Side-chain edits in a nanobody designed against a bacterial cupin

The target was a bacterial cupin: MAHEHAQPGVVLDLNTFGGSTSTAVVKEKNFEVIRIVVEAGKPIPPHKVEGPITVQCLSGRCTFFVGEEPRELVSGSWLYLTGGTIHALESEENAILLVSILFNRTD

The starting nanobody, numbered sequentially along its chain, was: QLQLVESGGGLVQAGGSLRLSCTASGSVFQMGWFRQGPGKEREFVAVIQWEEGDTYYVDSVKGRFTISRDNAKNTLYLQMNSLKSEDTAVYYCAANLKPYEPMGYWGKGTRVTVSS

A model of the two together, with the target as the first chain:
Amino acid sequence: MAHEHAQPGVVLDLNTFGGSTSTAVVKEKNFEVIRIVVEAGKPIPPHKVEGPITVQCLSGRCTFFVGEEPRELVSGSWLYLTGGTIHALESEENAILLVSILFNRTD
Amino acid sequence: QLQLVESGGGLVQAGGSLRLSCTASGSVFQMGWFRQGPGKEREFVAVIQWEEGDTYYVDSVKGRFTISRDNAKNTLYLQMNSLKSEDTAVYYCAANLKPYEPMGYWGKGTRVTVSS
């Protein structure tokens, strides 16, 4: 069953949205929000995105690498990165994160 | 379904060089190399962010291995120089299709053996 994106002004329950798979919550011209499932033993490789990001841990425990420096995220943890900052994710137990990406658009 | 086909593994003496190739059947966000040595878990080696060309390496291979791509051929390369016995492993090509995904597509692997 396909998951619908969030709609403006409509409440979305992130506890049930997307289930056990990573799912885009909203894709807009100037930003994107992704509910990410970080599965134990399945690391997300180093990468970057061009715009700034925010990261919130919704549940579980995750190691979030800023470059090569580890940061521990647990439920309620939050951080942000400027655009182009290399980051990676791994965990020994499943974790759910909410990531927002802000794009540098000229229009 | 994305398919990945590796080639280029073999037996090489310590200090030698080897080049691995991997051709993908479709578009990717990242492609990279992972390896699994005898009795060890699979480990990250290198990754390239396909469109942007940015590369990232595990520390143990920095300065010795170079990951690169040929966009026209949809082909990933790993140039391995100054090989050491601890580089002995099955090398796997891997890909993901979107940011914030683990590698979801894997080749069958190509064996690299470094002898003294």
């Amino acid at each position: 069953m396909a998951h619908e994106h969030a709609q403006p002004g409509v409440v979305l329950d992130l506890n049930t949205f997307g289930g056990s798979t990573s799912t885009a919550v909203v894709k807009e011209k100037n930003f994107e929000v992704i509910r990410i499932v970080v599965e134990a033993g399945k690391p997300i490789p180093p990468h970057k995105v061009e715009g700034p990001i925010t990261v919130q841990c919704l549940s579980g425990r995750c190691t979030f690498f800023v470059g090569e420096e580890p940061r521990e995220l647990v439920s309620g943890s939050w951080l942000y990165l400027t655009g182009g900052t290399i980051h990676a994710l791994e965990s020994e137990e499943n974790a759910i994160l909410l990531v927002s990406i802000l794009f540098n658009r000229t229009d | 379904q994305l398919q990945l086909v590796e080639s280029g593994g073999g037996l090489v003496q310590a200090g030698g060089s080897l080049r691995l190739s991997c051709t993908a059947s479709g578009s990717v966000f990242q492609m990279g190399w992972f390896r699994q040595g005898p009795g060890k878990e699979r480990e990250f080696v290198a990754v390239i962010q396909w469109e942007e060309g940015d590369t990232y390496y595990v520390d143990s291979v920095k300065g010795r291995f170079t990951i690169s791509r040929d966009n026209a051929k949809n082909t990933l390369y790993l140039q391995m120089n100054s090989l050491k016995s601890e580089d002995t492993a099955v090398y796997y090509c891997a890909a993901n299709l979107k940011p914030y995904e683990p590698m979801g597509y894997w080749g069958k692997g190509t064996r690299v053996t470094v002898s003294s």

All structures and outcomes here were predicted rather than measured, and real binding may differ.

The first round combined Q30->N in the binder's CDR1 loop with Y100->L in CDR3, and predicted binding was greatly reduced. Q30 had hydrogen-bonded to the backbone of target P46, while Y100 had nestled among target I36, H47, H87, L89 and V99 and hydrogen-bonded to H87. The edited binder could not be placed reliably, and this round alone could not apportion the loss. The starting sequence remained the working design.

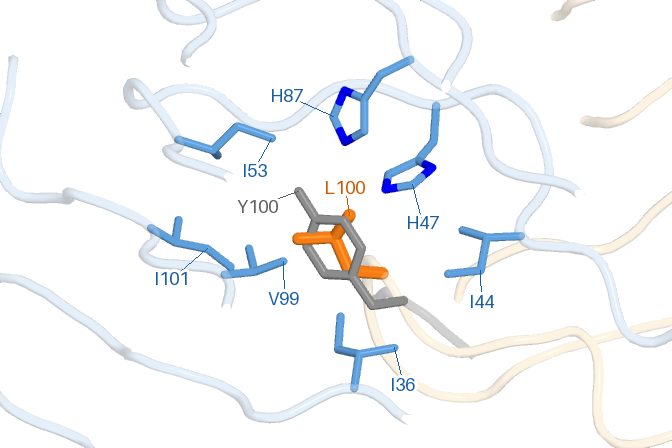
Y100->L is shown near target I36, H47, H87 and V99, with the old side chain gray, the new one orange and target residues blue. Here and below, any dashes link polar atoms that lie close in one sampled model; a bond that most other predictions lack is treated as absent in the text.

V47->E, in the binder strand leading into CDR2, came out behind in the prediction. Valine had only grazed target P46, whereas glutamate lay against it. A charged group beside a nonpolar proline ring may have cost more in lost hydration than the closer fit repaid.

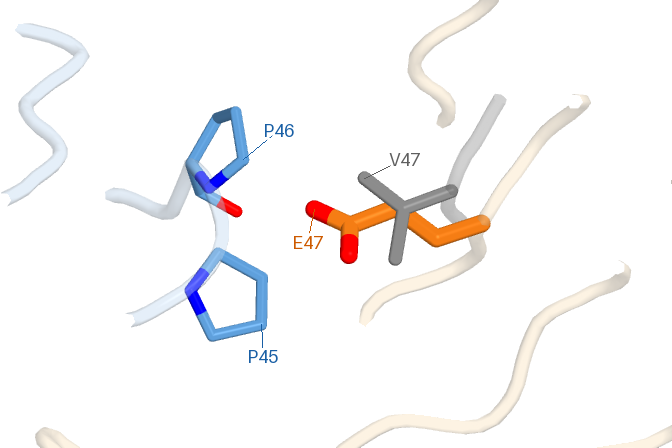
V47->E is shown beside target P45 and P46.

With V47->W, predicted binding was also weaker. Tryptophan pressed against target P46 and H47 and hydrogen-bonded to the P46 backbone, but binder F44 lost touch with P46 and binder Y56 with H47. The large ring seemed to make its contacts at its neighbours' expense.

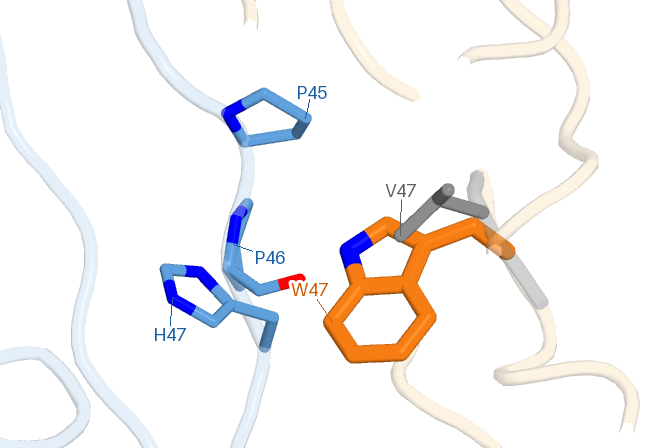
V47->W is shown with target P45, P46 and H47.

Pairing Y56->L, at the end of CDR2, with Y100->S left the design far behind in the prediction. Y56 had rested on target P46, H47 and I86, so aromatic rings were removed from separate patches at once, and no dependable binding arrangement emerged. Serine probably covered the site around target V99 poorly, although neither edit was tested alone.

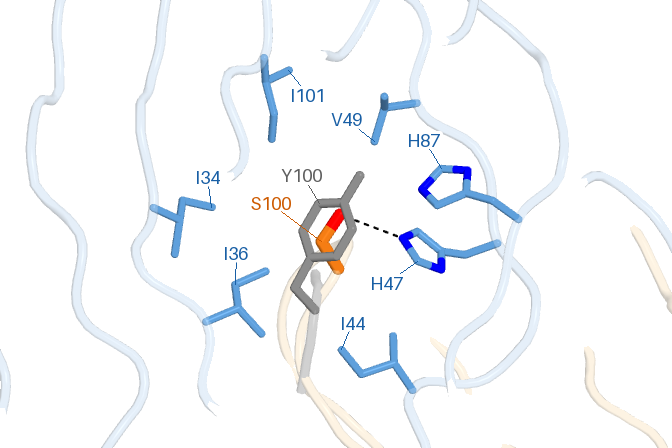
Y100->S is shown among target I34, I36, H47 and H87.

Y100->N reduced predicted binding. Asparagine hydrogen-bonded to target H47 and H87, but gave up tyrosine's close fit against them and against I36, L89 and V99. Binder D54 also stopped resting against target K48, while new contacts formed elsewhere. Hydrogen bonds apparently could not replace nonpolar bulk in this largely hydrophobic pocket.

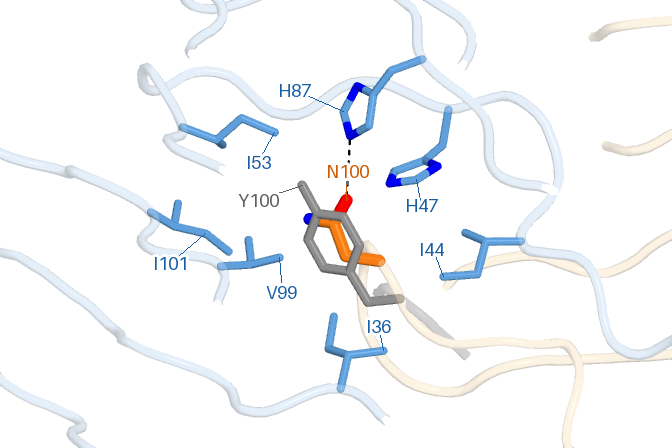
Y100->N is shown with target I36, H47, H87 and V99.

P102->W, further along CDR3, weakened predicted binding. Tryptophan leaned on target K42 just as proline had, reaching no new partner, and binder F29 lost its contact with target H47. Proline's rigidity may have helped to shape the loop.

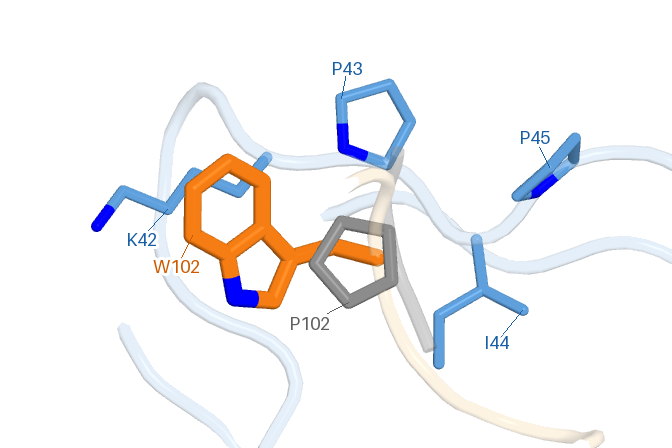
P102->W is shown alongside target K42 through P45.

Y100->L on its own left predicted binding essentially unchanged. Leucine stayed against target H47, H87 and V99, losing I36, L89 and the hydrogen bond to H87, while its backbone bonded to H47. Binder Q30, V47 and P102 gained contact with target H47, P45 and I44 respectively, and binder D54 no longer lay against target K48. Set beside asparagine, leucine suggested that hydrophobic filling mattered more than tyrosine's hydroxyl. The working design kept Y100.

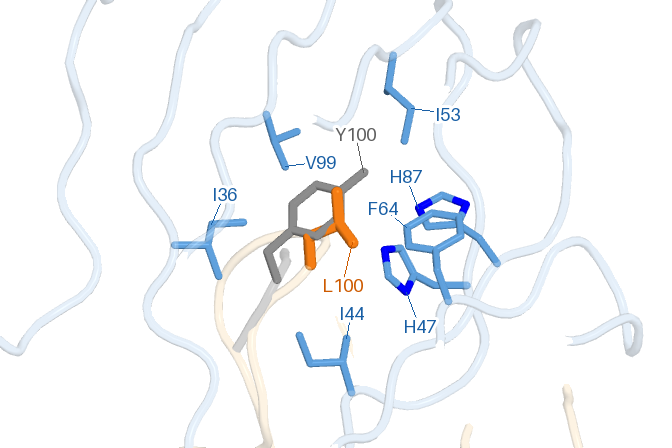
Y100->L is shown amid target I36, H47, F64, H87 and V99.

Y56->T improved predicted binding and was carried into the working design. Where tyrosine had spanned target P46, H47 and I86, threonine touched only P46, and binder V47 now settled against that proline too. The smaller side chain may have let the target loop sit more snugly on the binder.

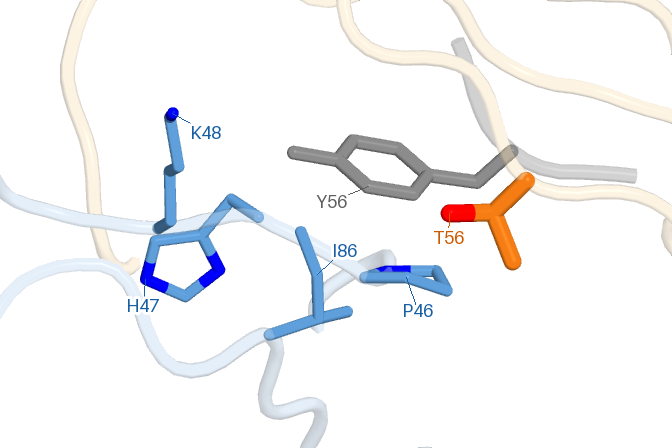
Y56->T is shown with target P46, H47, K48 and I86.

Q30->N, now made alone, sharply reduced predicted binding. Glutamine had reached the backbone of target P46, but with asparagine the binder had no reliable placement. The shorter amide perhaps missed that hydrogen bond while offering little nonpolar surface in return. Since Y100->L alone had been tolerated, Q30->N was the likely cause of the first round's loss.

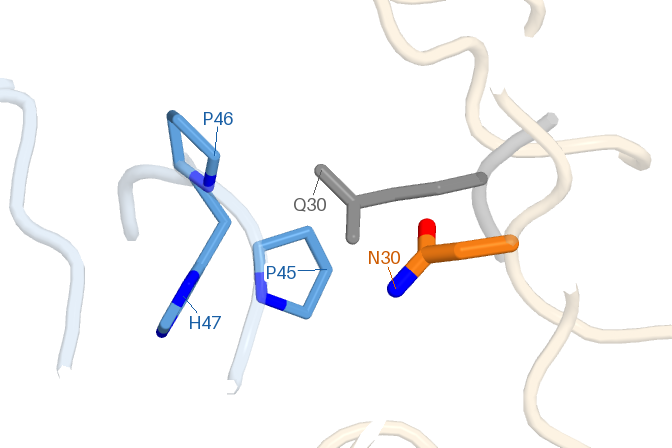
Q30->N is shown beside target P45, P46 and H47.

D54->Y and T56->M, made together in the CDR2 region, came out behind in the prediction. Aspartate had formed a salt bridge with target K48, whereas tyrosine lay against target I86. Methionine kept threonine's contact with target P46 and extended to E68, but binder F44 and V47 both lost P46. Either the missing charge pair or crowding near the proline could have been responsible.

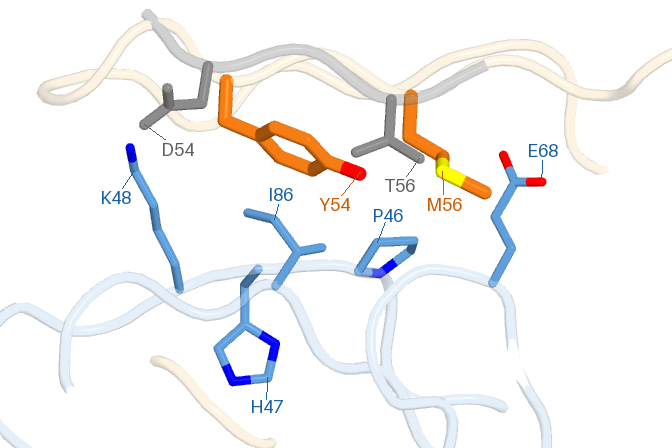
D54->Y and T56->M are shown with target P46, K48, E68 and I86.

After E101->Y in CDR3, predicted binding was much weaker. Glutamate had only brushed target I44 and P45, while tyrosine lay against target S22 and hydrogen-bonded to its backbone. These added contacts did not explain the loss.

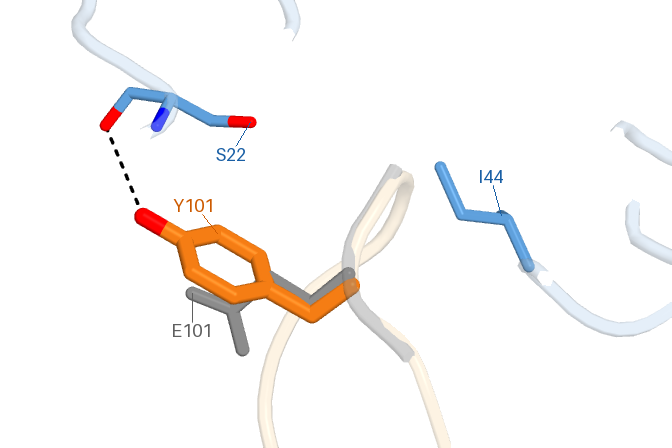
E101->Y is shown near target S22 and I44.

The CDR3 pair Y100->I and M103->Y fell far behind in the prediction. In the working design, Y100 occupied its pocket, now also touching target I34, and M103 rested on target P45. The edited complex was too uncertain to interpret. Isoleucine's branching near the backbone or tyrosine's stiff ring might have fitted poorly, but their effects could not be separated.

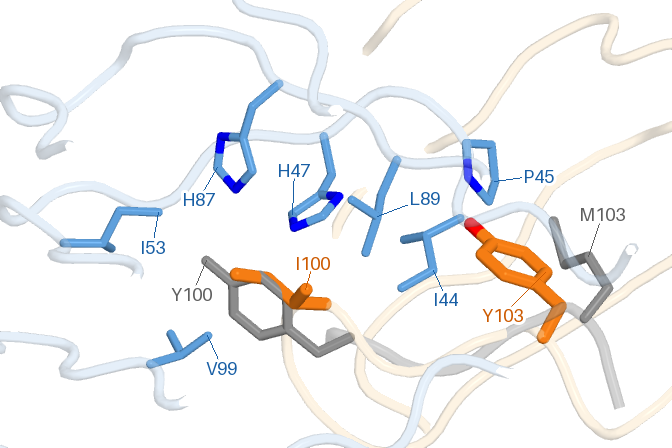
Y100->I and M103->Y are shown with target P45, H47, H87, L89 and V99.

N96->S, near the base of CDR3, greatly weakened predicted binding. Asparagine had made only glancing contact with target P45, and serine had no consistent partner on the target. So small a difference did not account for the outcome, and N96 may instead have supported the binder's own loop.

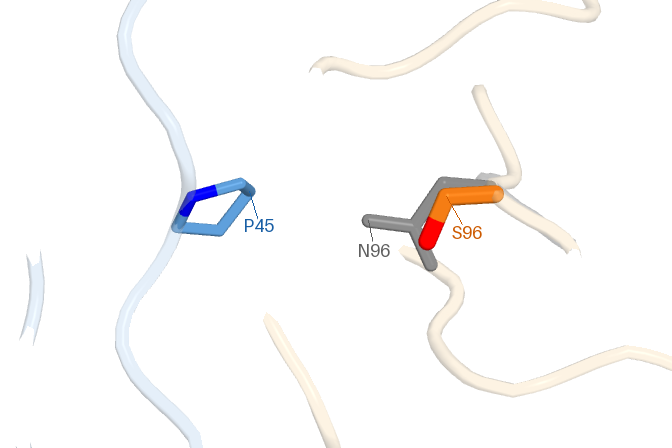
N96->S is shown beside target P45.

Combining Q30->V with V47->M left predicted binding about level, and neither edit was kept. Valine traded glutamine's hydrogen bond to the target P46 backbone for nonpolar contact with P45, and methionine covered both prolines. Binder Q49 gained contact with target H47, while binder F44 lost P46. In this pairing, added packing seemed to offset the missing bond.

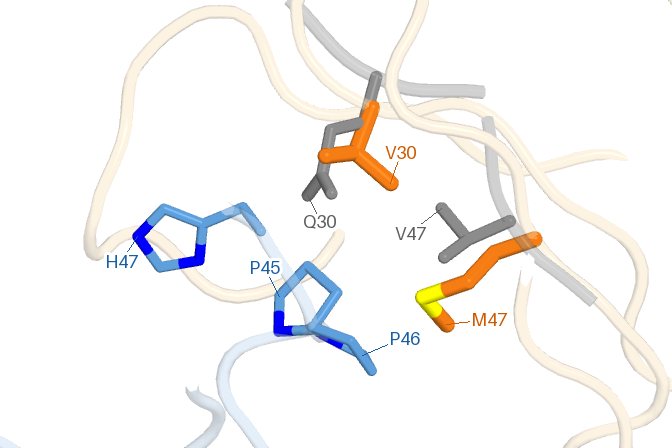
Q30->V and V47->M are shown with target P45, P46 and H47.

N96->F put the design far behind in the prediction. With phenylalanine replacing the asparagine that had skimmed target P45, no trustworthy bound arrangement was found. Both a smaller and a larger residue had now fared badly, suggesting that asparagine's particular size and polarity suited this position.

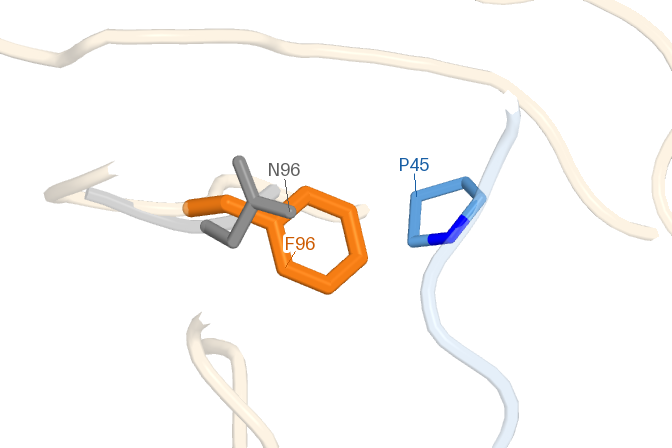
N96->F is shown next to target P45.

F29->Y in CDR1 and E52->M in CDR2 together improved predicted binding, and both entered the working design. Tyrosine kept the ring contact with target H47 and added a hydrogen bond to it. E52 had touched target K48 but sat near the similarly charged target E50, whereas neutral methionine lay against E50. Binder Q49 also gained contact with H47. The new bond and relief of charge repulsion were both plausible contributors, but neither edit was isolated.

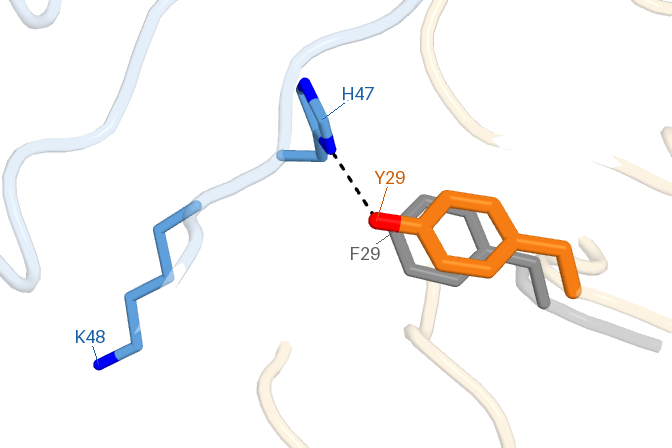
F29->Y is shown with target H47 and K48.

The best design overall carried F29->Y, E52->M and Y56->T. Its predicted binding was much stronger than at the start, with moderate confidence in the modelled interface. Its sequence was: QLQLVESGGGLVQAGGSLRLSCTASGSVYQMGWFRQGPGKEREFVAVIQWEMGDTTYVDSVKGRFTISRDNAKNTLYLQMNSLKSEDTAVYYCAANLKPYEPMGYWGKGTRVTVSS

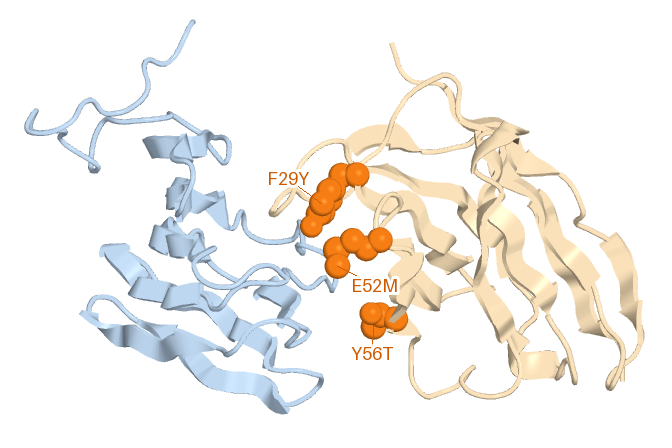
The whole final complex is shown with the target pale blue, the binder pale orange and the side chains that differ from the start as orange spheres.

The predictions favored a binder that followed the target loop from K42 to E50 and filled the neighbouring pocket lined by I34, I36, H87, L89 and V99. That pocket suited a sizeable hydrophobic side chain at binder position 100, either tyrosine or leucine. Along the loop, the favored binder set Y29 and Q49 against target H47, hydrogen-bonded to the target backbone through Q30 and Q49, and met the target prolines with F44, M103 and a compact threonine at 56. It paired its D54 and K62 with target K48 and E68, and placed an uncharged residue at 52 beside target E50.

On the binder, the predictions disfavored small polar residues at 100, asparagine at 30, and glutamate or tryptophan at 47. They also favored leaving N96, E101 and P102 in place, even though these made only modest contact with the target.